# Reading an antibody interface on a ThiS family protein, swap by swap

The target is a ThiS family protein from unclassified Deltaproteobacteria, and the binder is an antibody Fv.

Target sequence: MAEVNIQGIFGNRFLREKFILNLKEGVSIKEVFSKIDSHLKIKFFKKNLKGLSGGIVILVNGQPVRSPSESDISIKDDDQISILRVIAGG

Starting heavy and light chains: VH: EVQLVESGGGLVQPGGSLRLSCAASGLTIRLYRMRWVRQAPGKGLEWVSLITLSGRTSYADSVKGRFIISRHNSKNILYLQMNSLRAEDTAVYFCARSYMAFSLDVWGQGTAVTVSA VL: DIQLTQSPSFLSASVGDRVTITCRASQGIYIALAWYQQKPGRAPKLLIYAASILQSGVPSRFSGSGSGTVFTLTISSLQPEDFATYYCQQGYSYLLTFGQGTKLEIK

Backbone model:
Amino acid sequence: MAEVNIQGIFGNRFLREKFILNLKEGVSIKEVFSKIDSHLKIKFFKKNLKGLSGGIVILVNGQPVRSPSESDISIKDDDQISILRVIAGG
Amino acid sequence: EVQLVESGGGLVQPGGSLRLSCAASGLTIRLYRMRWVRQAPGKGLEWVSLITLSGRTSYADSVKGRFIISRHNSKNILYLQMNSLRAEDTAVYFCARSYMAFSLDVWGQGTAVTVSA
Amino acid sequence: DIQLTQSPSFLSASVGDRVTITCRASQGIYIALAWYQQKPGRAPKLLIYAASILQSGVPSRFSGSGSGTVFTLTISSLQPEDFATYYCQQGYSYLLTFGQGTKLEIK
């Protein structure tokens, strides 16, 4: 089971979400974003994979993913994915 | 209301054993990374152990081979079995829930363990 | 292990003062840093996670900044309830480590 945490303003919605993904095998960040959209019943994360810049941070087990649309990272069992809108100096 | 309550602390001789319990309410412990953290008298915080969602366990080097973290999912209780106790294990023991970026957002009040001859 | 060193270890200040506490990591930890407040006989309380995000219910006079190896906690105007010990903690690794603490006392 992989853990997803979301905090901040994405599109015109404030999200503070935690949920669990049951993953039979490793999946891409793109697939995780599709699963997030399905879970929240929205059409935002998969659609905006390339547009997630400007203070948006993706952490996998505390470590950054700089270019999620180009990342080869496989999300697997016991991984924690954090998606944050971070304000510098704040 | 989310709450963690530790119990099972006390006075024990070197080489002895104790089992600590952490009862959870308002959260299901199997859905979170759960941790034990300890604080020796007048000292700082030291991470002790982790149990993951899948039940994988990890330990600080200072307790490896002596301490066992476990959980009972239907009772919603986290445990720490402490064996071969030493004076340096004297501390208040907290259970805590891991949150975003491995921060610890919910803590119990702690249970005191004193290891003394 | 990733070592965290806080400075200062002790700080004396008055109500209304601005206070800054620094945490230095022995290696880069990006933004995986949390700050805690602990009062005597109590559990630590999470103040800030991901270096700069304020935990729900924490007063806005608390703020965090930094990335990489140097991080700061700032209290913009001290209140009587802010006299406590403060800890930083890294979450870059599952092997969590804490700073040694900064005790903030009334001057």

Nothing here was measured: the structures are models, and every binding effect is a prediction made by scoring those modelled interfaces. Numbering is sequential along each chain.

## CDR-H1 and the light-chain loops

The first design carries heavy-chain Y32L/R33Q and light-chain I31L. In the parent sequence, heavy-chain Tyr32 rests against target Lys18. Heavy-chain Arg33 forms a salt bridge with target Glu3, its side chain hydrogen-bonds to the backbone of Asp78 and Asp79, and it packs against Gln80. Light-chain Ile31 sits on target Val57.

For this triple variant, the interface with the target is predicted to bind far worse, so the parent sequence stays. The model doesn't settle on a pose, which leaves no new contacts to describe. One likely factor is that glutamine offers neither arginine's charge nor much apolar surface.

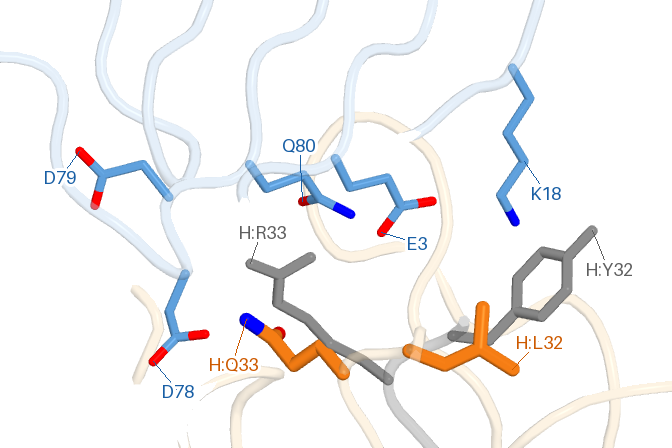
Heavy-chain Y32L/R33Q near target Glu3, Lys18, Asp78, Asp79 and Gln80, with the old side chains in gray, the new ones in orange and the target's residues in blue. These views use one predicted model apiece and draw its polar contacts as dashes; the description keeps to bonds found in a majority of the models.

Next come heavy-chain L31I/S54A and light-chain Y30R. The backbone of heavy-chain Leu31 hydrogen-bonds to target Lys18. Heavy-chain Ser54 hydrogen-bonds to Asp78 through both its backbone and its side chain. Light-chain Tyr30 lies on an apolar patch of the target: Val57, Leu59 and Pro64.

In short: L31I/S54A with light-chain Y30R, and predicted binding to the target. Direction: steeply downward. The parent sequence is unchanged. Again there is no reliable pose to read. Arginine probably suits the light-chain site poorly, since it puts a positive charge among apolar side chains and near the target's own Arg66.

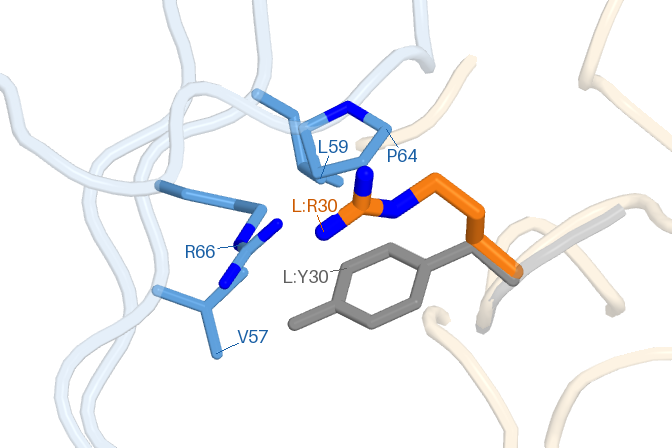
Light-chain Y30R, laid onto the earlier design's pose, near target Val57, Leu59, Pro64 and Arg66.

The third design combines heavy-chain Y99H with light-chain I31V/Y92L. Heavy-chain Tyr99 reaches target Gln80 with a backbone hydrogen bond, light-chain Ile31 covers Val57, and light-chain Tyr92 packs against Gln63.

One would expect this variant, compared with the parent sequence, to bind the target much more weakly, so none of the swaps is kept. The modelled placement is too uncertain to assign contacts. Leucine lacks tyrosine's aromatic ring beside Gln63, which may contribute, but the three swaps can't be separated.

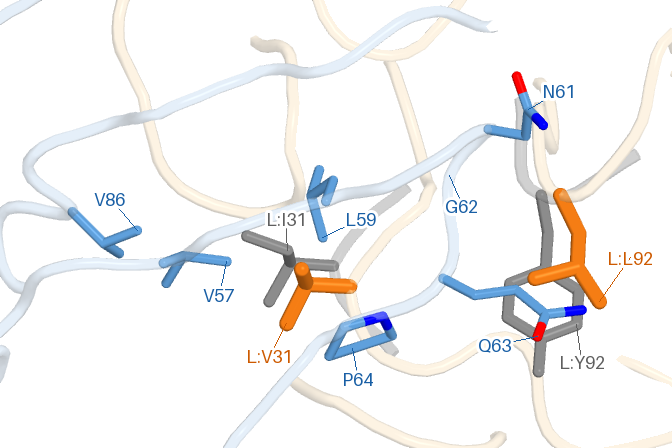
Light-chain I31V/Y92L near target Val57, Leu59, Asn61, Gly62, Gln63, Pro64 and Val86.

Now heavy-chain L31F with light-chain I31V. The heavy-chain leucine gives the backbone hydrogen bond to target Lys18, and the light-chain isoleucine packs on Val57.

Were the binder to take on L31F and light-chain I31V, the predicted result would be a plain loss of binding. The parent sequence holds. This time the pose is readable: heavy-chain Phe31 only grazes Lys18 and Ile20, and light-chain Val31 has just a light touch on Val57. Valine is smaller than isoleucine, so it probably offers Val57 less apolar surface.

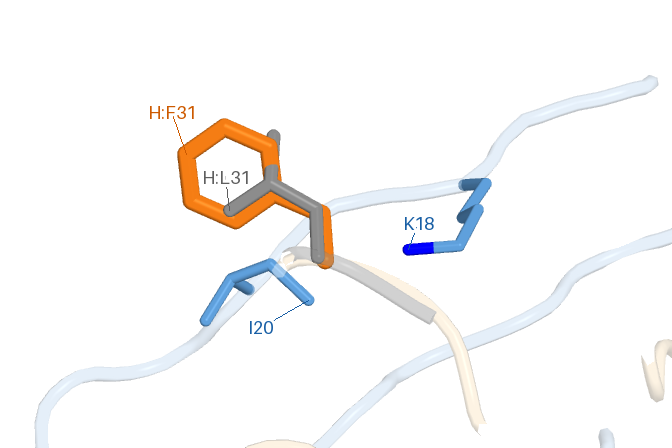
Heavy-chain L31F near target Lys18 and Ile20.

Staying with the light chain, the next design has Y30V/S56K. Tyr30 covers target Val57, Leu59 and Pro64, while Ser56 makes only slight contact with Arg16.

For the light-chain Y30V/S56K variant, the interface with the target is predicted to bind far worse, and the parent sequence carries on. No trustworthy arrangement emerges, so the new contacts are unknown. Valine is much smaller than tyrosine and probably leaves part of the apolar patch uncovered, though S56K may matter too.

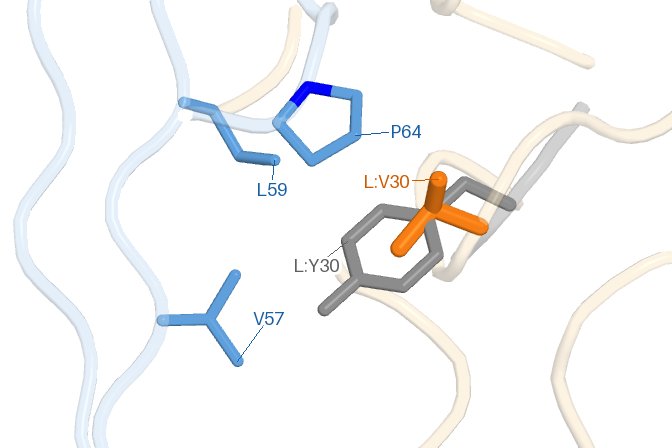
Light-chain Y30V near target Val57, Leu59 and Pro64.

## CDR-H1 and CDR-H2 beside the acidic stretch

This design changes three heavy-chain positions at once: Y32N/R33F/S54R. The old Tyr32 packs on target Lys18. Arg33 has its salt bridge with Glu3, side-chain hydrogen bonds to the backbone of Asp78 and Asp79, and packing on Gln80. Ser54 hydrogen-bonds to Asp78 through backbone and side chain.

In short: heavy-chain Y32N/R33F/S54R, and predicted binding to the target. Direction: plainly upward. All three swaps go into the new parent sequence.

Asn32 makes only light contact with Glu3 and Lys18, and Phe33 packs on Glu3 and Gln80. Arg54 forms a salt bridge with Asp77, packs on Asp77 and Asp78, and keeps the backbone hydrogen bond to Asp78. Elsewhere, heavy-chain Leu53 gains packing on Ala2 and light-chain Tyr94 on Asn61, while heavy-chain Arg97 comes near the like-charged Lys18. The Leu31 backbone bond to Lys18 and the Arg56 salt bridge with Asp77 disappear. A positive charge at 54 beside two aspartates is a plausible help, but no single swap has been isolated.

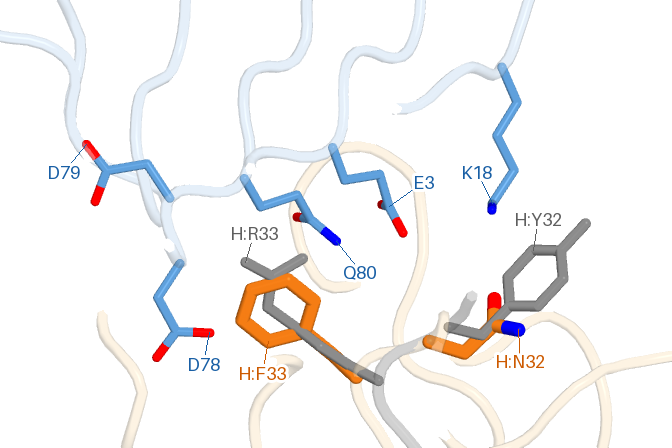
Heavy-chain Y32N/R33F near target Glu3, Lys18, Asp78, Asp79 and Gln80.

From that parent, the next design takes heavy-chain L53Y/R97A/M100Y and light-chain Y30P. Heavy-chain Leu53 packs on target Met1, Ala2 and Glu3, with a backbone hydrogen bond to Asp78. Arg97 sits near Lys18, a like charge. Met100 packs on Asn5, Ile6, Gln7, Ser82 and Leu84, and light-chain Tyr30 still covers Val57, Leu59 and Pro64.

One would expect this four-swap variant, compared with the parent sequence, to bind the target far more weakly, so it is dropped. The model can't place it convincingly. Tyrosine is bulkier and more rigid than methionine, which may make position 100 hard to fit, but any of the four could be responsible.

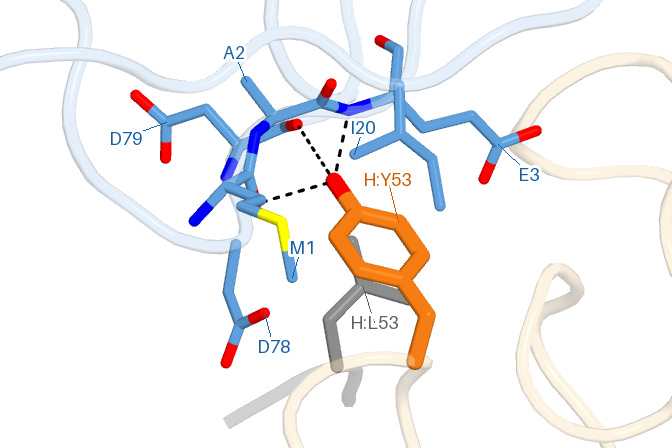
Heavy-chain L53Y near target Met1, Ala2, Glu3, Ile20, Asp78 and Asp79.

## CDR-L1 and CDR-L3

Here the swaps are light-chain Y30F/Y94R. Tyr30 packs on target Val57, Leu59 and Pro64; Tyr94 both hydrogen-bonds to and packs on Asn61.

Were the binder to take on light-chain Y30F/Y94R, the predicted result would be a plain improvement in binding, and both swaps join the parent sequence. Phe30 keeps the same three apolar contacts. Arg94 trades the Asn61 contacts for a side-chain hydrogen bond to the backbone of Asp78. Arginine's positive charge probably suits this aspartate-rich stretch, although the pair was only tried together.

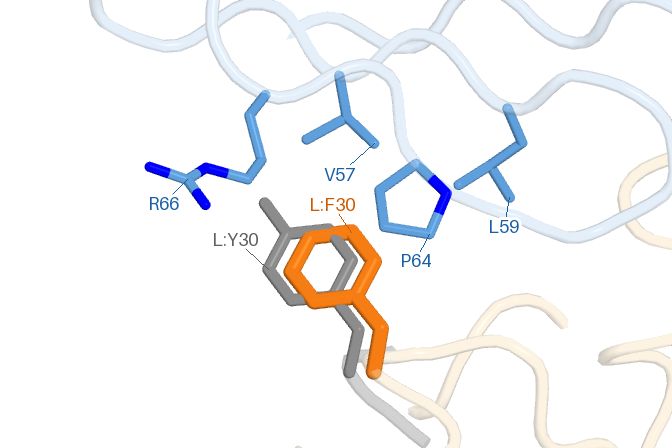
Light-chain Y30F near target Val57, Leu59, Pro64 and Arg66.

The next design is light-chain F30D/I53N/Y92F. Phe30 covers the apolar patch, Ile53 packs on target Gln7 and Leu84, and Tyr92 packs on Gln63 while its backbone hydrogen-bonds to the same residue.

For the light-chain F30D/I53N/Y92F variant, the interface with the target is predicted to bind about the same. The parent sequence is kept. Asp30 now packs only on Pro64 but forms a salt bridge with Arg66. Asn53 skims Leu84, Arg85 and Val86, and Phe92 keeps its Gln63 contacts and adds Pro64. On the heavy chain, Tyr99 gains packing on Asn5 and Lys18, while Asn32 loses a hydrogen bond to Lys18 and Leu53 loses Ala2. The new salt bridge may offset the lost apolar contact.

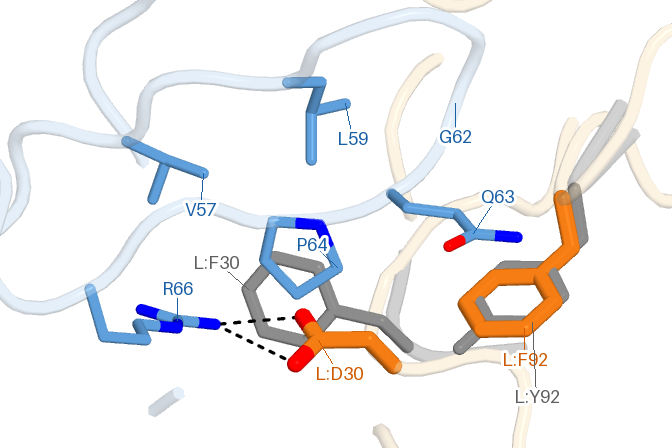
Light-chain F30D/Y92F near target Val57, Leu59, Gly62, Gln63, Pro64 and Arg66.

## The heavy-chain loops around Met1 to Glu3

Heavy-chain F33Y/L53H/S98Y comes next. Phe33 packs on target Glu3 and Gln80. Leu53 packs on Met1, Ala2 and Glu3 and has its backbone bond to Asp78. Ser98 makes slight contact with Gln80.

In short: heavy-chain F33Y/L53H/S98Y, and predicted binding to the target. Direction: steeply downward. The parent sequence stands. There is no dependable pose, so the contacts can't explain the drop. Tyrosine is far larger than serine, and crowding at 98 is one possibility.

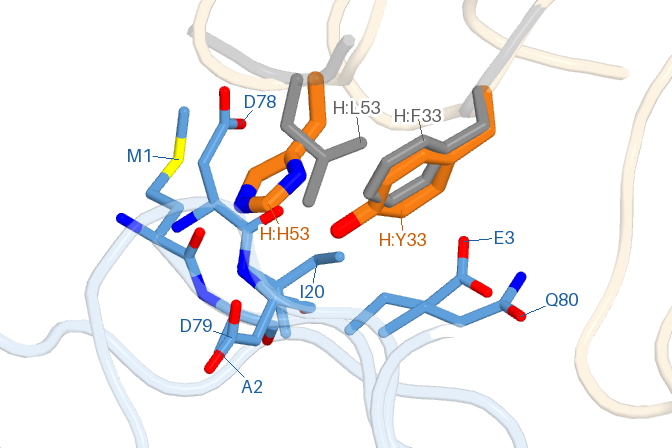
Heavy-chain F33Y/L53H, laid onto the earlier design's pose, near target Met1, Ala2, Glu3, Ile20, Asp78, Asp79 and Gln80.

Then heavy-chain N32E/L53M. Asn32 hydrogen-bonds to target Lys18, and Leu53 has the contacts just described.

One would expect the N32E/L53M variant, compared with the parent sequence, to bind the target more weakly, by a plain margin; it isn't carried forward. Glu32 does form a salt bridge with Lys18, but it also sits close to Glu3, a like charge. Met53 still packs on Met1, Ala2 and Glu3 and adds Ile20, though its backbone bond to Asp78 is no longer seen. Repulsion from Glu3 may cancel what the salt bridge gives.

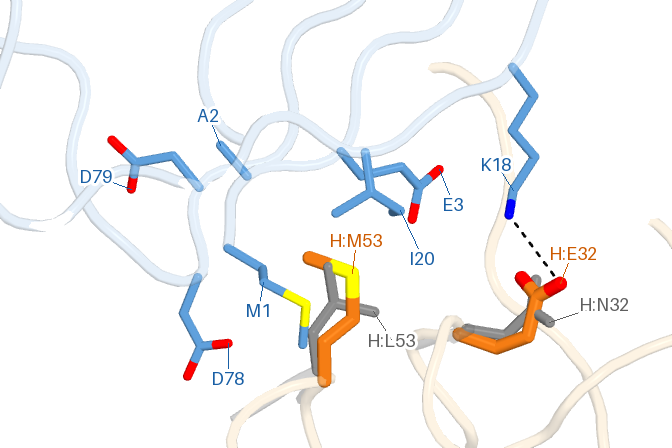
Heavy-chain N32E/L53M near target Met1, Ala2, Glu3, Lys18, Ile20, Asp78 and Asp79.

A broader heavy-chain design follows: R30E/T52I/L53F/R56S. Arg30 only brushes target Met1. Thr52 hydrogen-bonds to and packs on Asp78, Leu53 keeps its usual contacts, and Arg56 forms a salt bridge with Asp78.

Were the binder to take on R30E/T52I/L53F/R56S, the predicted result would be a large loss of binding. The parent sequence remains. Glu30 has no steady contact, Ile52 packs on Asp78 without the hydrogen bond, and Ser56 hardly meets Asp78. Phe53 packs on Met1, Ala2, Glu3 and Ile20 but loses the backbone bond, and Arg54 no longer packs on Asp78. Isoleucine's side chain can't hydrogen-bond to the aspartate, which probably hurts, with the other swaps also in play.

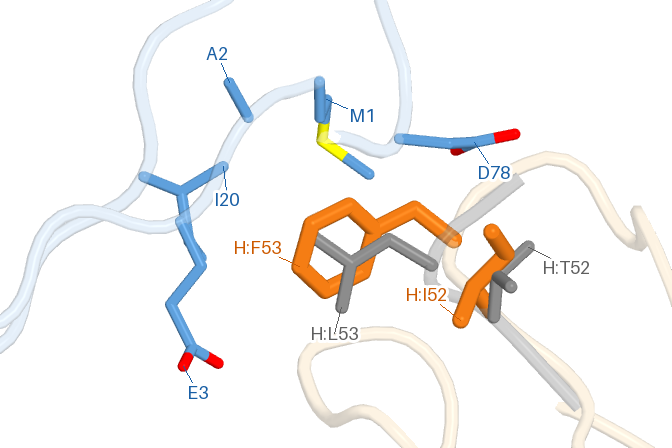
Heavy-chain T52I/L53F near target Met1, Ala2, Glu3, Ile20 and Asp78.

## CDR-L2, CDR-L3 and CDR-H3 around the core contacts

Light-chain F30Y/A50K restores the starting tyrosine at 30 and adds a lysine. Phe30 covers target Val57, Leu59 and Pro64; Ala50 lightly meets Leu84.

For the light-chain F30Y/A50K variant, the interface with the target is predicted to bind far worse, so the parent sequence is retained. The pose is unresolved. Since Tyr30 was workable in earlier designs, the charged lysine near apolar Leu84 is the likelier problem, but that is untested alone.

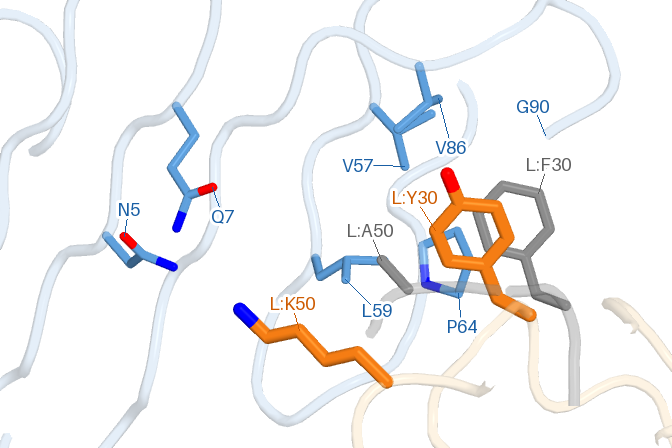
Light-chain F30Y/A50K near target Asn5, Gln7, Val57, Leu59, Pro64, Val86 and Gly90.

Heavy-chain F33H/T52S/F102A is next. Phe33 packs on target Glu3 and Gln80, Thr52 hydrogen-bonds to and packs on Asp78, and Phe102 packs on Asn61 and Gln80.

In short: heavy-chain F33H/T52S/F102A, and predicted binding to the target. Direction: plainly downward. The parent sequence continues. His33 retains both packing contacts and Ser52 its hydrogen bond, but Ser52 no longer packs and Ala102 scarcely reaches Gln80. Leu53 loses Ala2, and light-chain Arg94 loses its bond to the Asp78 backbone. Smaller side chains probably cover less of the target here.

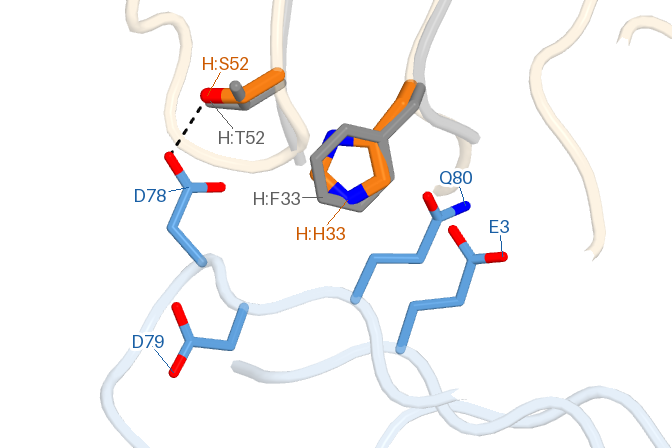
Heavy-chain F33H/T52S near target Glu3, Asp78, Asp79 and Gln80.

The light-chain I31L/R94K design starts from an Ile31 that slightly touches target Val57 and Leu84, and an Arg94 whose side chain hydrogen-bonds to the Asp78 backbone.

One would expect the I31L/R94K variant, compared with the parent sequence, to bind the target more weakly, again by a plain margin, and the parent is kept. Leu31 packs on Val57, but Lys94 merely skims Asn61 and Asp78. Lysine keeps the positive charge yet loses the modelled hydrogen bond, the likelier cause.

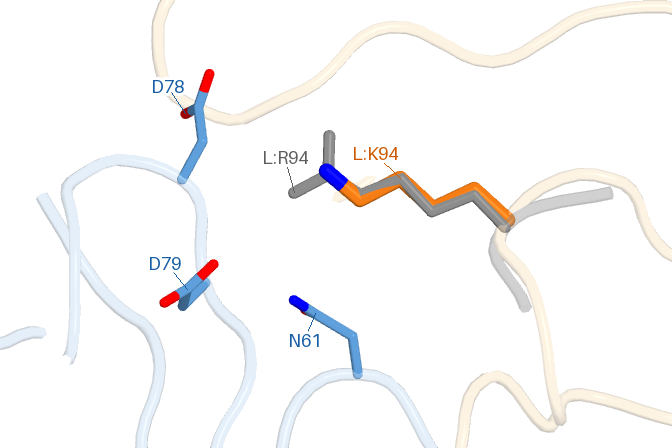
Light-chain R94K near target Asn61, Asp78 and Asp79.

Heavy-chain Y99K is paired with light-chain A50N. Tyr99 gives a backbone hydrogen bond to target Gln80, and Ala50 lightly contacts Leu84.

Were the binder to take on Y99K and light-chain A50N, the predicted result would be a large loss of binding, and the parent sequence survives. With no clear pose, the cause stays open; lysine's positive charge may be unwelcome near target Arg16 and Lys18.

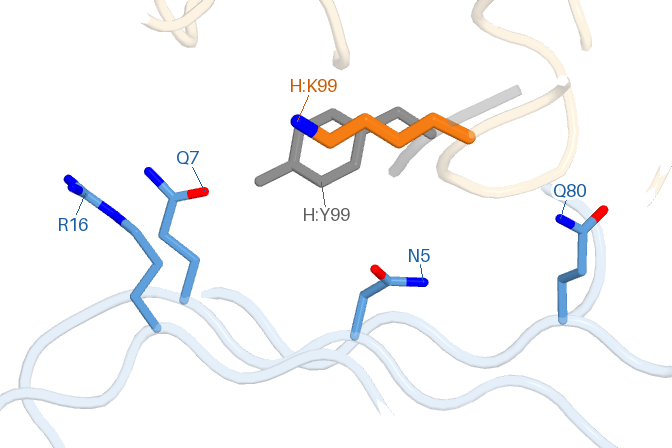
Heavy-chain Y99K near target Asn5, Gln7, Arg16 and Gln80.

The last design has heavy-chain R56S/S58L/F102N and light-chain S93T. Arg56 forms a salt bridge with target Asp78, Ser58 has no steady contact, Phe102 packs on Asn61 and Gln80, and light-chain Ser93 just meets Asn61.

For this four-swap variant, the interface with the target is predicted to bind plainly better, and all four swaps are carried forward. Yet Ser56 barely contacts Asp78, Leu58 has no steady contact, Asn102 only grazes Asn61, Gly62 and Gln80, and Thr93 lightly touches Gln63. Light-chain Arg94 gains a hydrogen bond to Asn61, while Arg54 loses packing on Asp77 and Tyr99 its backbone bond to Gln80. These contacts don't explain the gain.

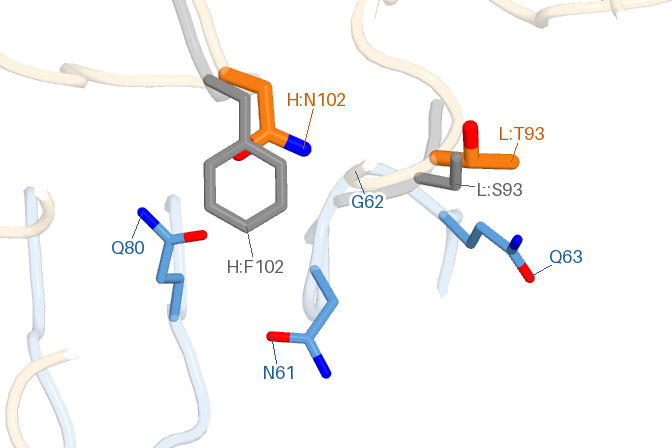
Heavy-chain F102N and light-chain S93T near target Asn61, Gly62, Gln63 and Gln80.

## The whole interface

That last design is the overall best, predicted to bind far better than the starting one, with moderate confidence in its modelled interface.

Final heavy and light chains: VH: EVQLVESGGGLVQPGGSLRLSCAASGLTIRLNFMRWVRQAPGKGLEWVSLITLRGSTLYADSVKGRFIISRHNSKNILYLQMNSLRAEDTAVYFCARSYMANSLDVWGQGTAVTVSA VL: DIQLTQSPSFLSASVGDRVTITCRASQGIFIALAWYQQKPGRAPKLLIYAASILQSGVPSRFSGSGSGTVFTLTISSLQPEDFATYYCQQGYTRLLTFGQGTKLEIK

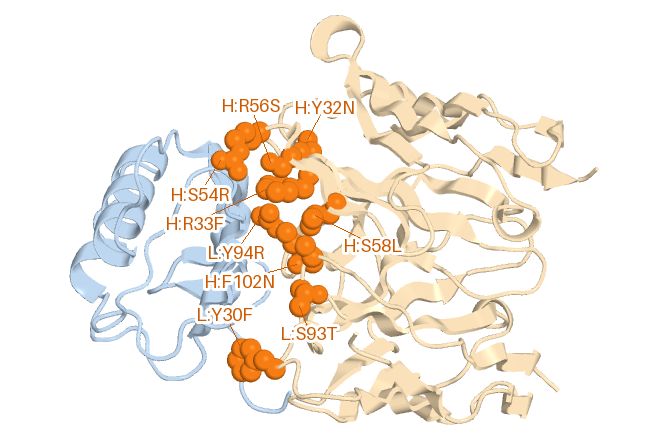
The whole final complex, with the target in pale blue, the binder in pale orange, and the side chains that differ from the start as orange spheres.

What does this target want from a binder? The predictions favor an aromatic ring at light-chain 30, over Val57, Leu59 and Pro64. Tyrosine and phenylalanine both work there; valine, proline and arginine appear only in designs that fall sharply. Aspartate breaks even, in company with other swaps. Light-chain 92 also favors an aromatic residue, beside Gln63.

Against Asp77 and Asp78, the predictions favor arginine at heavy-chain 54 and light-chain 94, with threonine kept at heavy-chain 52. Arginine at heavy-chain 56 seems dispensable, since serine sits in the best design.

Around Glu3 and Lys18, they favor phenylalanine at heavy-chain 33 and asparagine at 32. Leucine at 53 and methionine at 100 supply apolar contact, and every replacement tried at either sits in a losing design.

What to avoid, with less certainty because these swaps came in groups: lysine at light-chain 50 or 56, histidine or lysine at heavy-chain 99, and glutamate at heavy-chain 32, near Glu3.